# Nanobody mutations at a C40 peptidase interface

The target was a bacterial C40 family peptidase, possibly one domain of a larger protein.

Target sequence: MGDLPAWAAEYVGLPFRPHGRGPDGYDCWGLVRRVLAERWGVDLPGYDGRYATVTDPRIAETIEAEARAWRRVDPAEARPGDVVVLRVLSLPLHTGVLVAPPAFLHVMEGVDSVIDRLDRAHWARRIVGVYRHAALA

Starting nanobody: QVQLVESGGGLVQAGGTLKLSCAASGSTYRLVYMAWYRQAPGKQRELVASIFVSGSTDYADSVKGRFTISKDNAENTLYLRMNSLKPEDTAVYYCKASEARYGEAIIYWGQGTQVTVSS

A model of the two together, with the target as the first chain:
């Protein structure tokens, strides 16, 4: 695991849109879907209407319900393309994709997409899980 | 630096119960993940159960419903309660703890504690 991959910059500065699946804006899951599709050729479910990033904090339960598609990994063993689920307030409602662990890409309401770091105290304390899609294994 | 010390292993008959402990000491504030692994002779070390700093847990299929992982944050101690033990659970059990630090991830291992389940 080394420097940030050059392709990661392509995903910085994308606008947030509730339920956004692109190209004019993304919610947290929409951005993860785009990155895995473009970088790893993995077509993740959209969870259209069944997951609401604003009102339904169930992204962790959605991933875990597809246990054959995902496995949990130790954050210290994370790899590019792994998905992190983070607790915002008291709810596990936020996702991002590891681009160069501990660096991850995500987008939140009111902020364009950025690369952030899991080893900063703010995020480290909020890790609900790190998940690897079966197609990446 | 973190040190992990396991205890609670021993010899037990099939169907019995054991509770393993892993005391974590040192600079534990950056730990994001703890887990129990086990290794039987001639086999690779395998994950048994894990717990994230958020409290989220996971279990290997072979132990679901029989084993319970928990953590006492005040004492920095990880536990594994093992019920309905089978001879197939015989292994050295290791405590693992991890930091997700910039540059190089840090993984700590204990020395292990032997669990032997007689048939």
């Amino acid at each position: 695991m080394g420097d940030l991959p050059a392709w990661a910059a392509e995903y910085v500065g994308l606008p947030f849109r509730p339920h956004g699946r692109g190209p004019d804006g993304y919610d947290c899951w929409g951005l993860v879907r785009r990155v895995l599709a473009e970088r790893w050729g993995v077509d993740l479910p959209g969870y259209d209407g069944r997951y609401a990033t604003v009102t339904d904090p169930r992204i962790a339960e959605t991933i875990e319900a597809e246990a054959r598609a995902w496995r949990r990994v130790d954050p210290a063993e994370a790899r590019p393309g792994d998905v992190v689920v983070l607790r915002v307030l008291s709810l596990p409602l936020h996702t991002g994709v590891l681009v160069a662990p501990p660096a991850f890409l995500h987008v939140m309401e009111g902020v364009d997409s950025v690369i952030d770091r899991l080893d900063r105290a703010h995020w480290a304390r909020r890790i609900v899980g790190v998940y690897r899609h079966a197609a990446l294994a | 630096q973190v040190q992990l010390v396991e205890s609670g292993g021993g010899l037990v008959q099939a169907g019995g119960t054991l509770k393993l402990s892993c005391a974590a000491s040192g600079s534990t504030y950056r730990l994001v993940y703890m887990a129990w692994y086990r290794q039987a002779p001639g086999k690779q070390r395998e994950l048994v159960a894990s717990i994230f700093v958020s409290g989220s847990t996971d279990y290997a299929d072979s132990v679901k419903g029989r084993f319970t992982i928990s953590k006492d944050n005040a004492e920095n101690t990880l536990y594994l309660r093992m019920n309905s033990l089978k001879p197939e659970d015989t292994a050295v059990y290791y405590c693992k703890a991890s930091e997700a630090r910039y540059g190089e991830a840090i993984i700590y291992w204990g020395q292990g504690t032997q669990v032997t389940v007689s048939s």

The site centred on two stretches of the target, R72 to A78 and A124 to V130, flanked by R87, P102 and R117 to D119. Numbering runs sequentially along each chain, without an antibody scheme. Every structure here was modelled, and every gain, loss or tie was a computed estimate rather than a measurement. Each variant was built on the incumbent, the best design up to that point, and compared with it.

## The CDR2 tip and surrounding loops

The first variant combined S54D and A100K. Binder S54 had hydrogen-bonded to the backbone of target I127 and packed on V128, while binder A100 only grazed target P75, P102 and D119. The pair was predicted to be neutral and was not kept. In a shifted pose, D54 had no stable partner and binder V32 lost its packing. New bonds, from K100 to the target A124 backbone and from binder D58 to target R72, may have compensated.

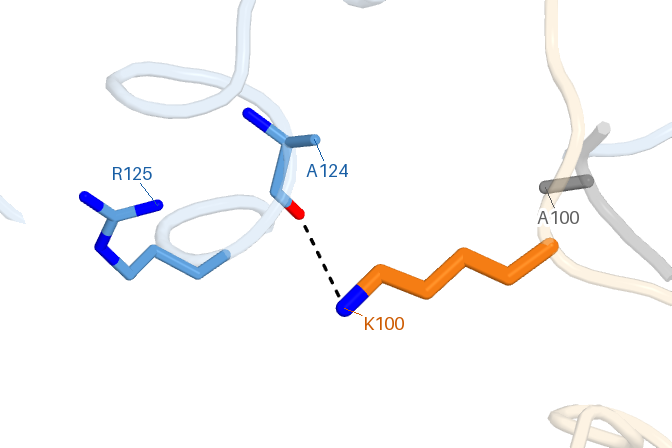
A100K near target A124 and R125, with the old binder overlaid on the new pose (old side chain gray, new orange, target blue). The close-ups each come from a single predicted structure, whose polar contacts are dashed; a bond that most other predictions lack is treated as absent in the text.

V32L with S54Y changed the same serine and a CDR1 valine that rested on target P75, A124 and I127. This was expected to reduce affinity. L32 retained only A124, Y54 lay against target R125, and binder S56 lost its hydrogen bond to target R72. The larger side chains may have unseated the loops.

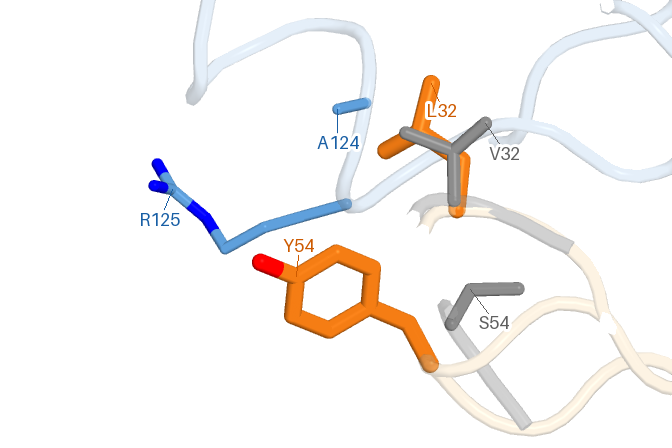
S54Y and V32L near target A124 and R125, with the old binder overlaid on the new pose.

S56D came with G103A. Binder S56 had bonded to target R72 and packed on V128, whereas binder G103 had no lasting contact. Predicted to be beneficial, this variant became the incumbent. D56 kept V128 and formed a salt bridge with target R87, while A103 stayed free. Charge pairing was the likelier cause, although neither mutation was tested alone.

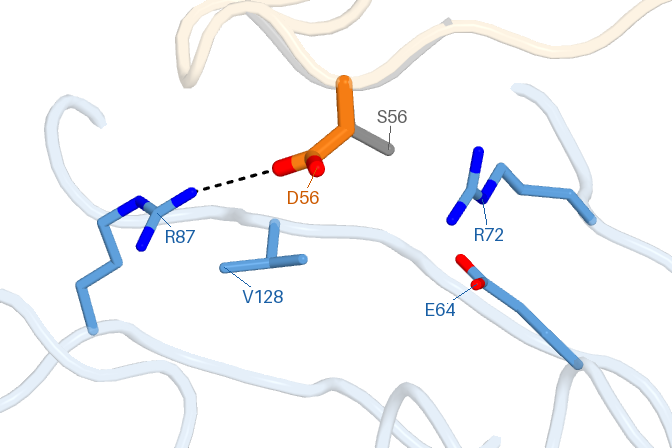
S56D with target E64, R72, R87 and V128.

S54F and D56I replaced that salt bridge and the serine bonded to target I127. Affinity was expected to stay about the same, so the incumbent stood. F54 spread across target R87 and R125 to V128, I56 packed on target R72, and binder D58 gained a salt bridge to R72. These gains plausibly balanced the lost polar bonds and reduced packing by binder V32.

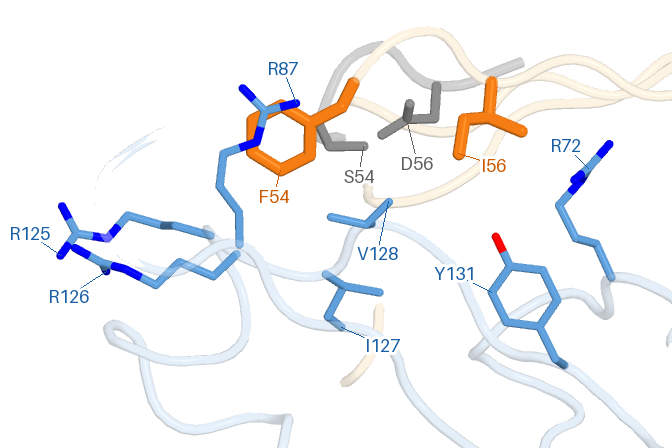
S54F and D56I with target R72, R87, R125 to V128 and Y131.

## CDR3 and the target's acidic loop

K96R was paired with Y102D. Binder K96 had formed salt bridges with target D74 and E77; binder Y102 had packed on target M1 and R117, with its backbone bonded to D119. The prediction was deleterious. R96 kept both bridges and D102 paired with R117, but binder D56 lost target R87 and binder I107 lost target E77. The new charge pair apparently could not repay the lost contacts.

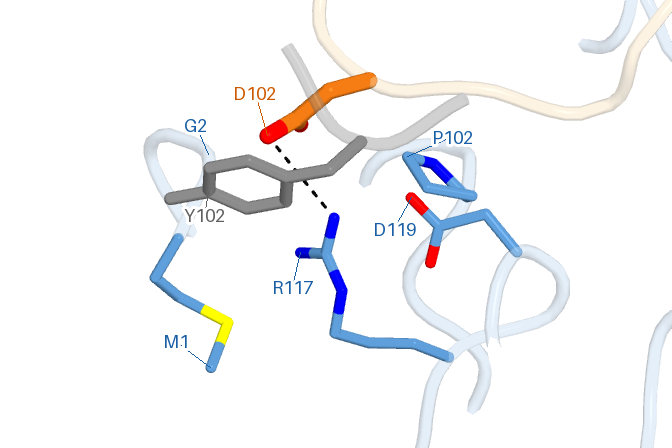
Y102D with target M1, G2, P102, R117 and D119.

S98T, made alone, added a methyl group to the binder serine that hydrogen-bonded to target D74. It was expected to reduce affinity sharply. No reliable complex emerged. Since threonine retains the hydroxyl, crowding from its branch was a plausible cause.

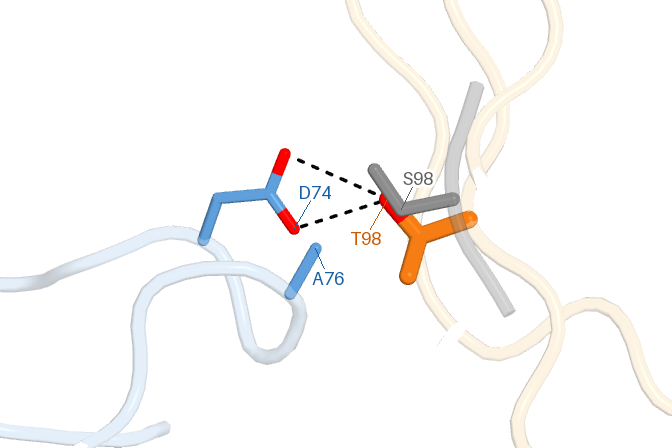
S98T with target D74 and A76.

S54W and Y102W put tryptophans at the binder's contacts with target I127 and V128 and with M1, R117 and D119. Together they were predicted to be strongly deleterious. The binder could not be placed with confidence, leaving it unclear which ring fitted poorly.

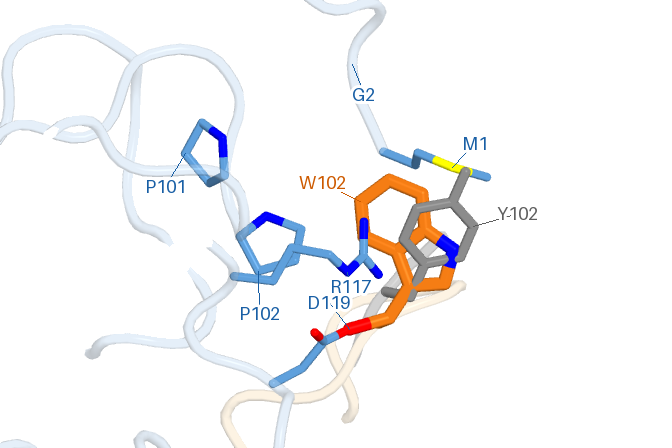
Y102W with target M1, G2, P101, P102, R117 and D119.

## The binder face over target R72 to P75 and R125

Y33Q removed a CDR1 ring that lay on target D74 and P75. A large drop in affinity was expected, and the binding mode became uncertain. Aromatic rings pack well against proline, and a flexible glutamine probably could not supply that flat surface.

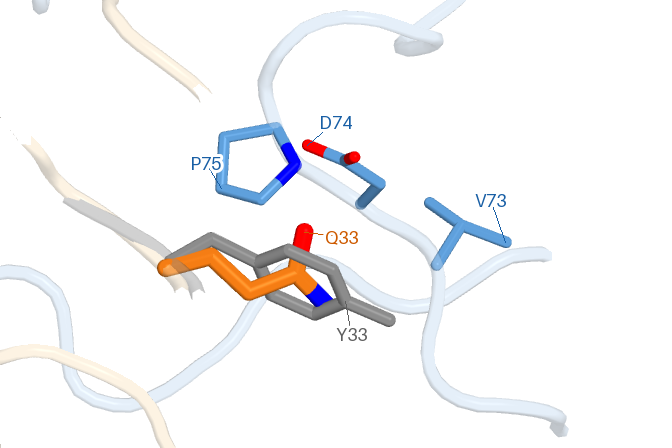
Y33Q overlaid on the earlier pose, with target V73, D74 and P75.

D58R reversed the charge of a binder residue resting against target R72. This was predicted to be highly deleterious. There was no dependable pose to inspect, but repulsion between the arginines would be a natural explanation.

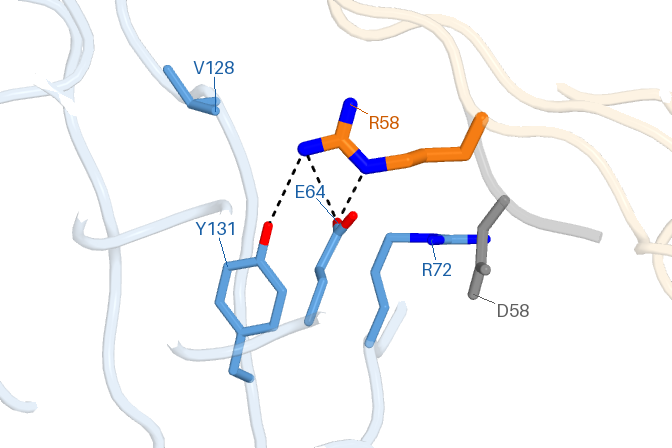
D58R with target E64, R72, V128 and Y131.

V53Y and K96N altered a binder valine packed on target R125 and the lysine bridging target D74 and E77. The variant was expected to reduce affinity greatly and gave no convincing complex. Lost charge pairing, added bulk at position 53, or both could have been responsible.

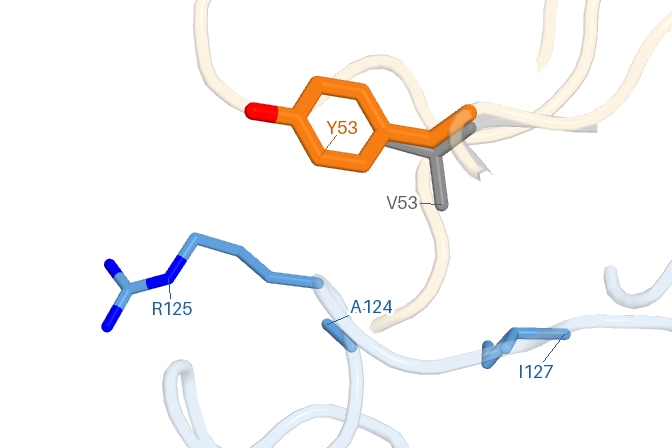
V53Y overlaid on the earlier pose, with target A124, R125 and I127.

V53F and D58V changed the same valine and the aspartate beside target R72. The predicted effect was severely deleterious, with the docking again unresolved. A ring at 53 may have crowded the target, but the removal of the acid confounded that reading.

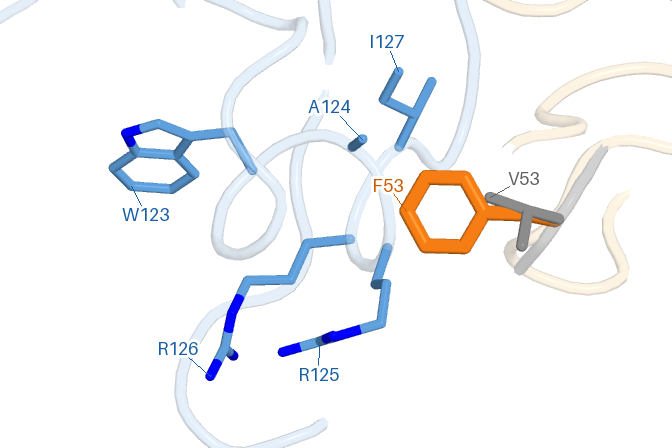
V53F overlaid on the earlier pose, with target W123 to I127.

F52I accompanied E99Y. Binder F52 had covered target R72, P75, V128 and G129, while binder E99 only brushed target A76. The pair was expected to reduce affinity. I52 touched P75, I127 and V128 but missed R72 and G129, and Y99 remained marginal. Isoleucine probably lacked the reach to span both target stretches.

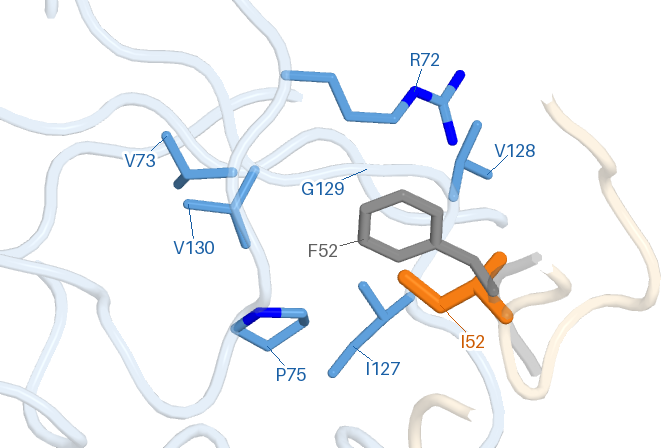
F52I with target R72, V73, P75 and I127 to V130.

## The backbone around target I127 and the adjoining CDR3 surface

S54A removed only the hydroxyl from the binder serine that bonded to the target I127 backbone and packed on V128. It was expected to enhance affinity and was carried forward. A54 kept V128, and its own backbone now hydrogen-bonded to target R87 and the I127 backbone. The smaller residue seemingly let the main chains settle together.

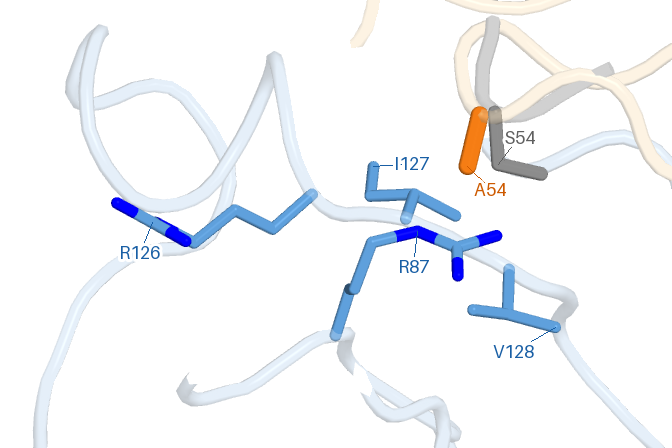
S54A with target R87, R126, I127 and V128.

A54T with D58N changed that alanine and the binder acid next to target R72. This variant was predicted to be deleterious. T54 packed on target R87 and R126 to V128 and bonded to the I127 backbone, but A54's main-chain bonds were gone. N58 still touched R72, while binder Y102 lost its bond to target D119. Either the lost bonds or the missing charge could explain the decline.

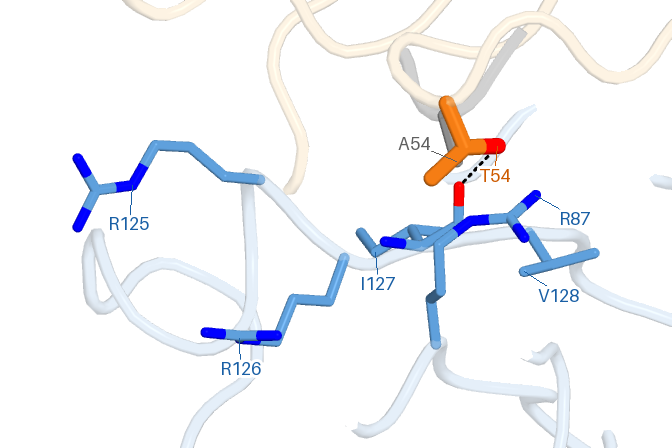
A54T with target R87 and R125 to V128.

V32T and V53I replaced binder valines that sat on target P75, A124 and I127 and on R125 and I127, respectively. Affinity was expected to fall steeply. T32 held only A124, while I53 kept the valine's partners. A hydroxyl may have suited the nonpolar patch poorly, but V32 contacts had also been lost in neutral variants, so the contacts did not explain the size of the drop.

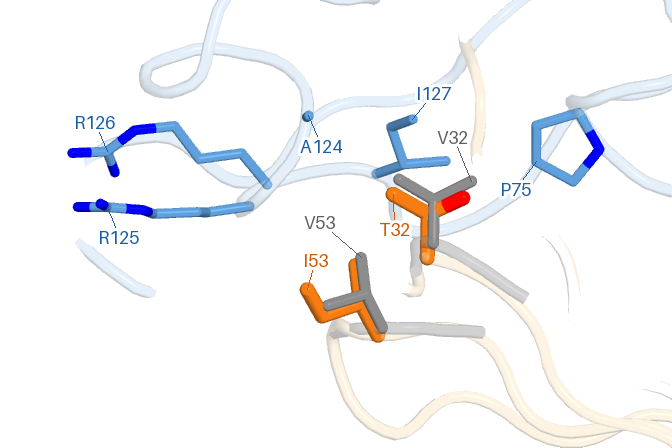
V53I and V32T with target P75 and A124 to I127.

V53S was combined with A100Y. Binder V53 had packed on target R125 and I127, and binder A100 had skimmed target P75, P102, L118 and D119. The pair was predicted to be strongly beneficial and became the incumbent. S53 hydrogen-bonded to the backbones of target A124 and I127. Y100 packed on all four residues the alanine had skimmed and bonded to the P75 backbone. Binder D56 no longer sat close to the like-charged target E64, though binder Y102 lost M1 and D119. Satisfying backbone groups and filling a gap could both have helped, and their shares were not separated.

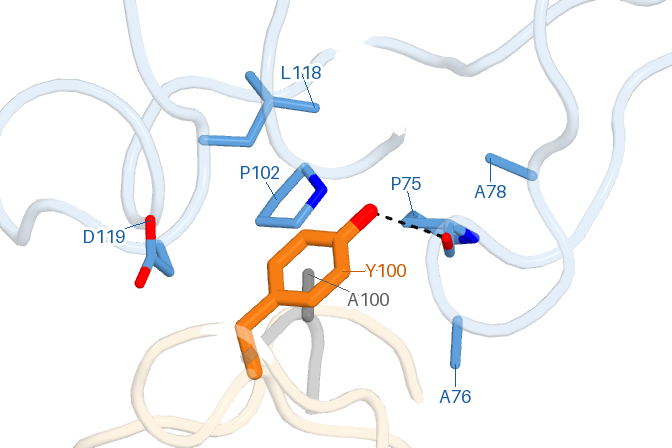
A100Y with target P75, A76, A78, P102, L118 and D119.

S98N lengthened the binder side chain bonded to target D74. It was expected to reduce affinity substantially. N98 kept the bond, but binder K96 and I107 both lost target E77. As with threonine, a residue larger than serine seemed to fit poorly here.

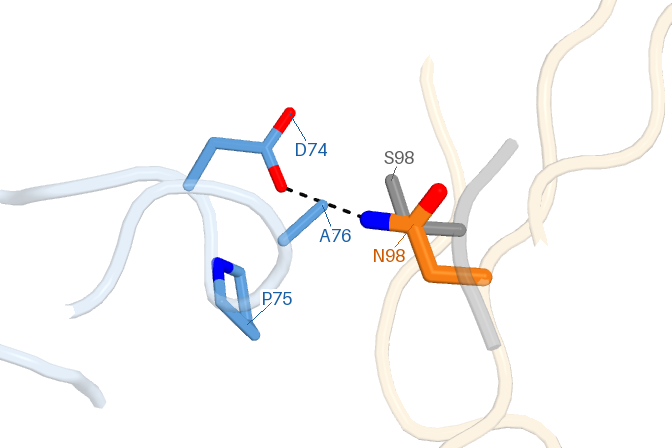
S98N with target D74, P75 and A76.

## The interface as a whole

The best design carried V53S, S54A, S56D, A100Y and G103A. It was expected to bind far more strongly than the starting nanobody, and its interface was modelled with confidence.

Final nanobody: QVQLVESGGGLVQAGGTLKLSCAASGSTYRLVYMAWYRQAPGKQRELVASIFSAGDTDYADSVKGRFTISKDNAENTLYLRMNSLKPEDTAVYYCKASEYRYAEAIIYWGQGTQVTVSS

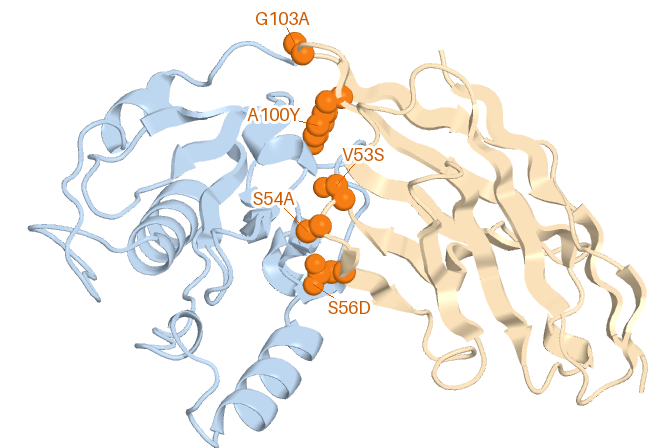
The final complex, with the target pale blue, the binder pale orange and side chains that differ from the start as orange spheres.

The predictions favored aromatic packing around target P75, supplied by binder Y33, F52 and Y100, with V32 alongside. They also favored complementary charges: binder K96 against target D74 and E77, D56 against target R87, and D58 near target R72. Serine was preferred at binder 98, beside target D74. Along the target backbone from A124 to I127, the best arrangement was a small hydrogen-bonding residue at binder 53 and alanine at 54, although phenylalanine at 54 was tolerated in one combination.

The clearest things to avoid, each predicted from a single mutation, were enlarging binder S98, replacing the Y33 ring with glutamine and placing arginine at 58. Paired mutations argued more tentatively against bulk at 53, a smaller residue at 52, changes to V32 and loss of the charge at 96.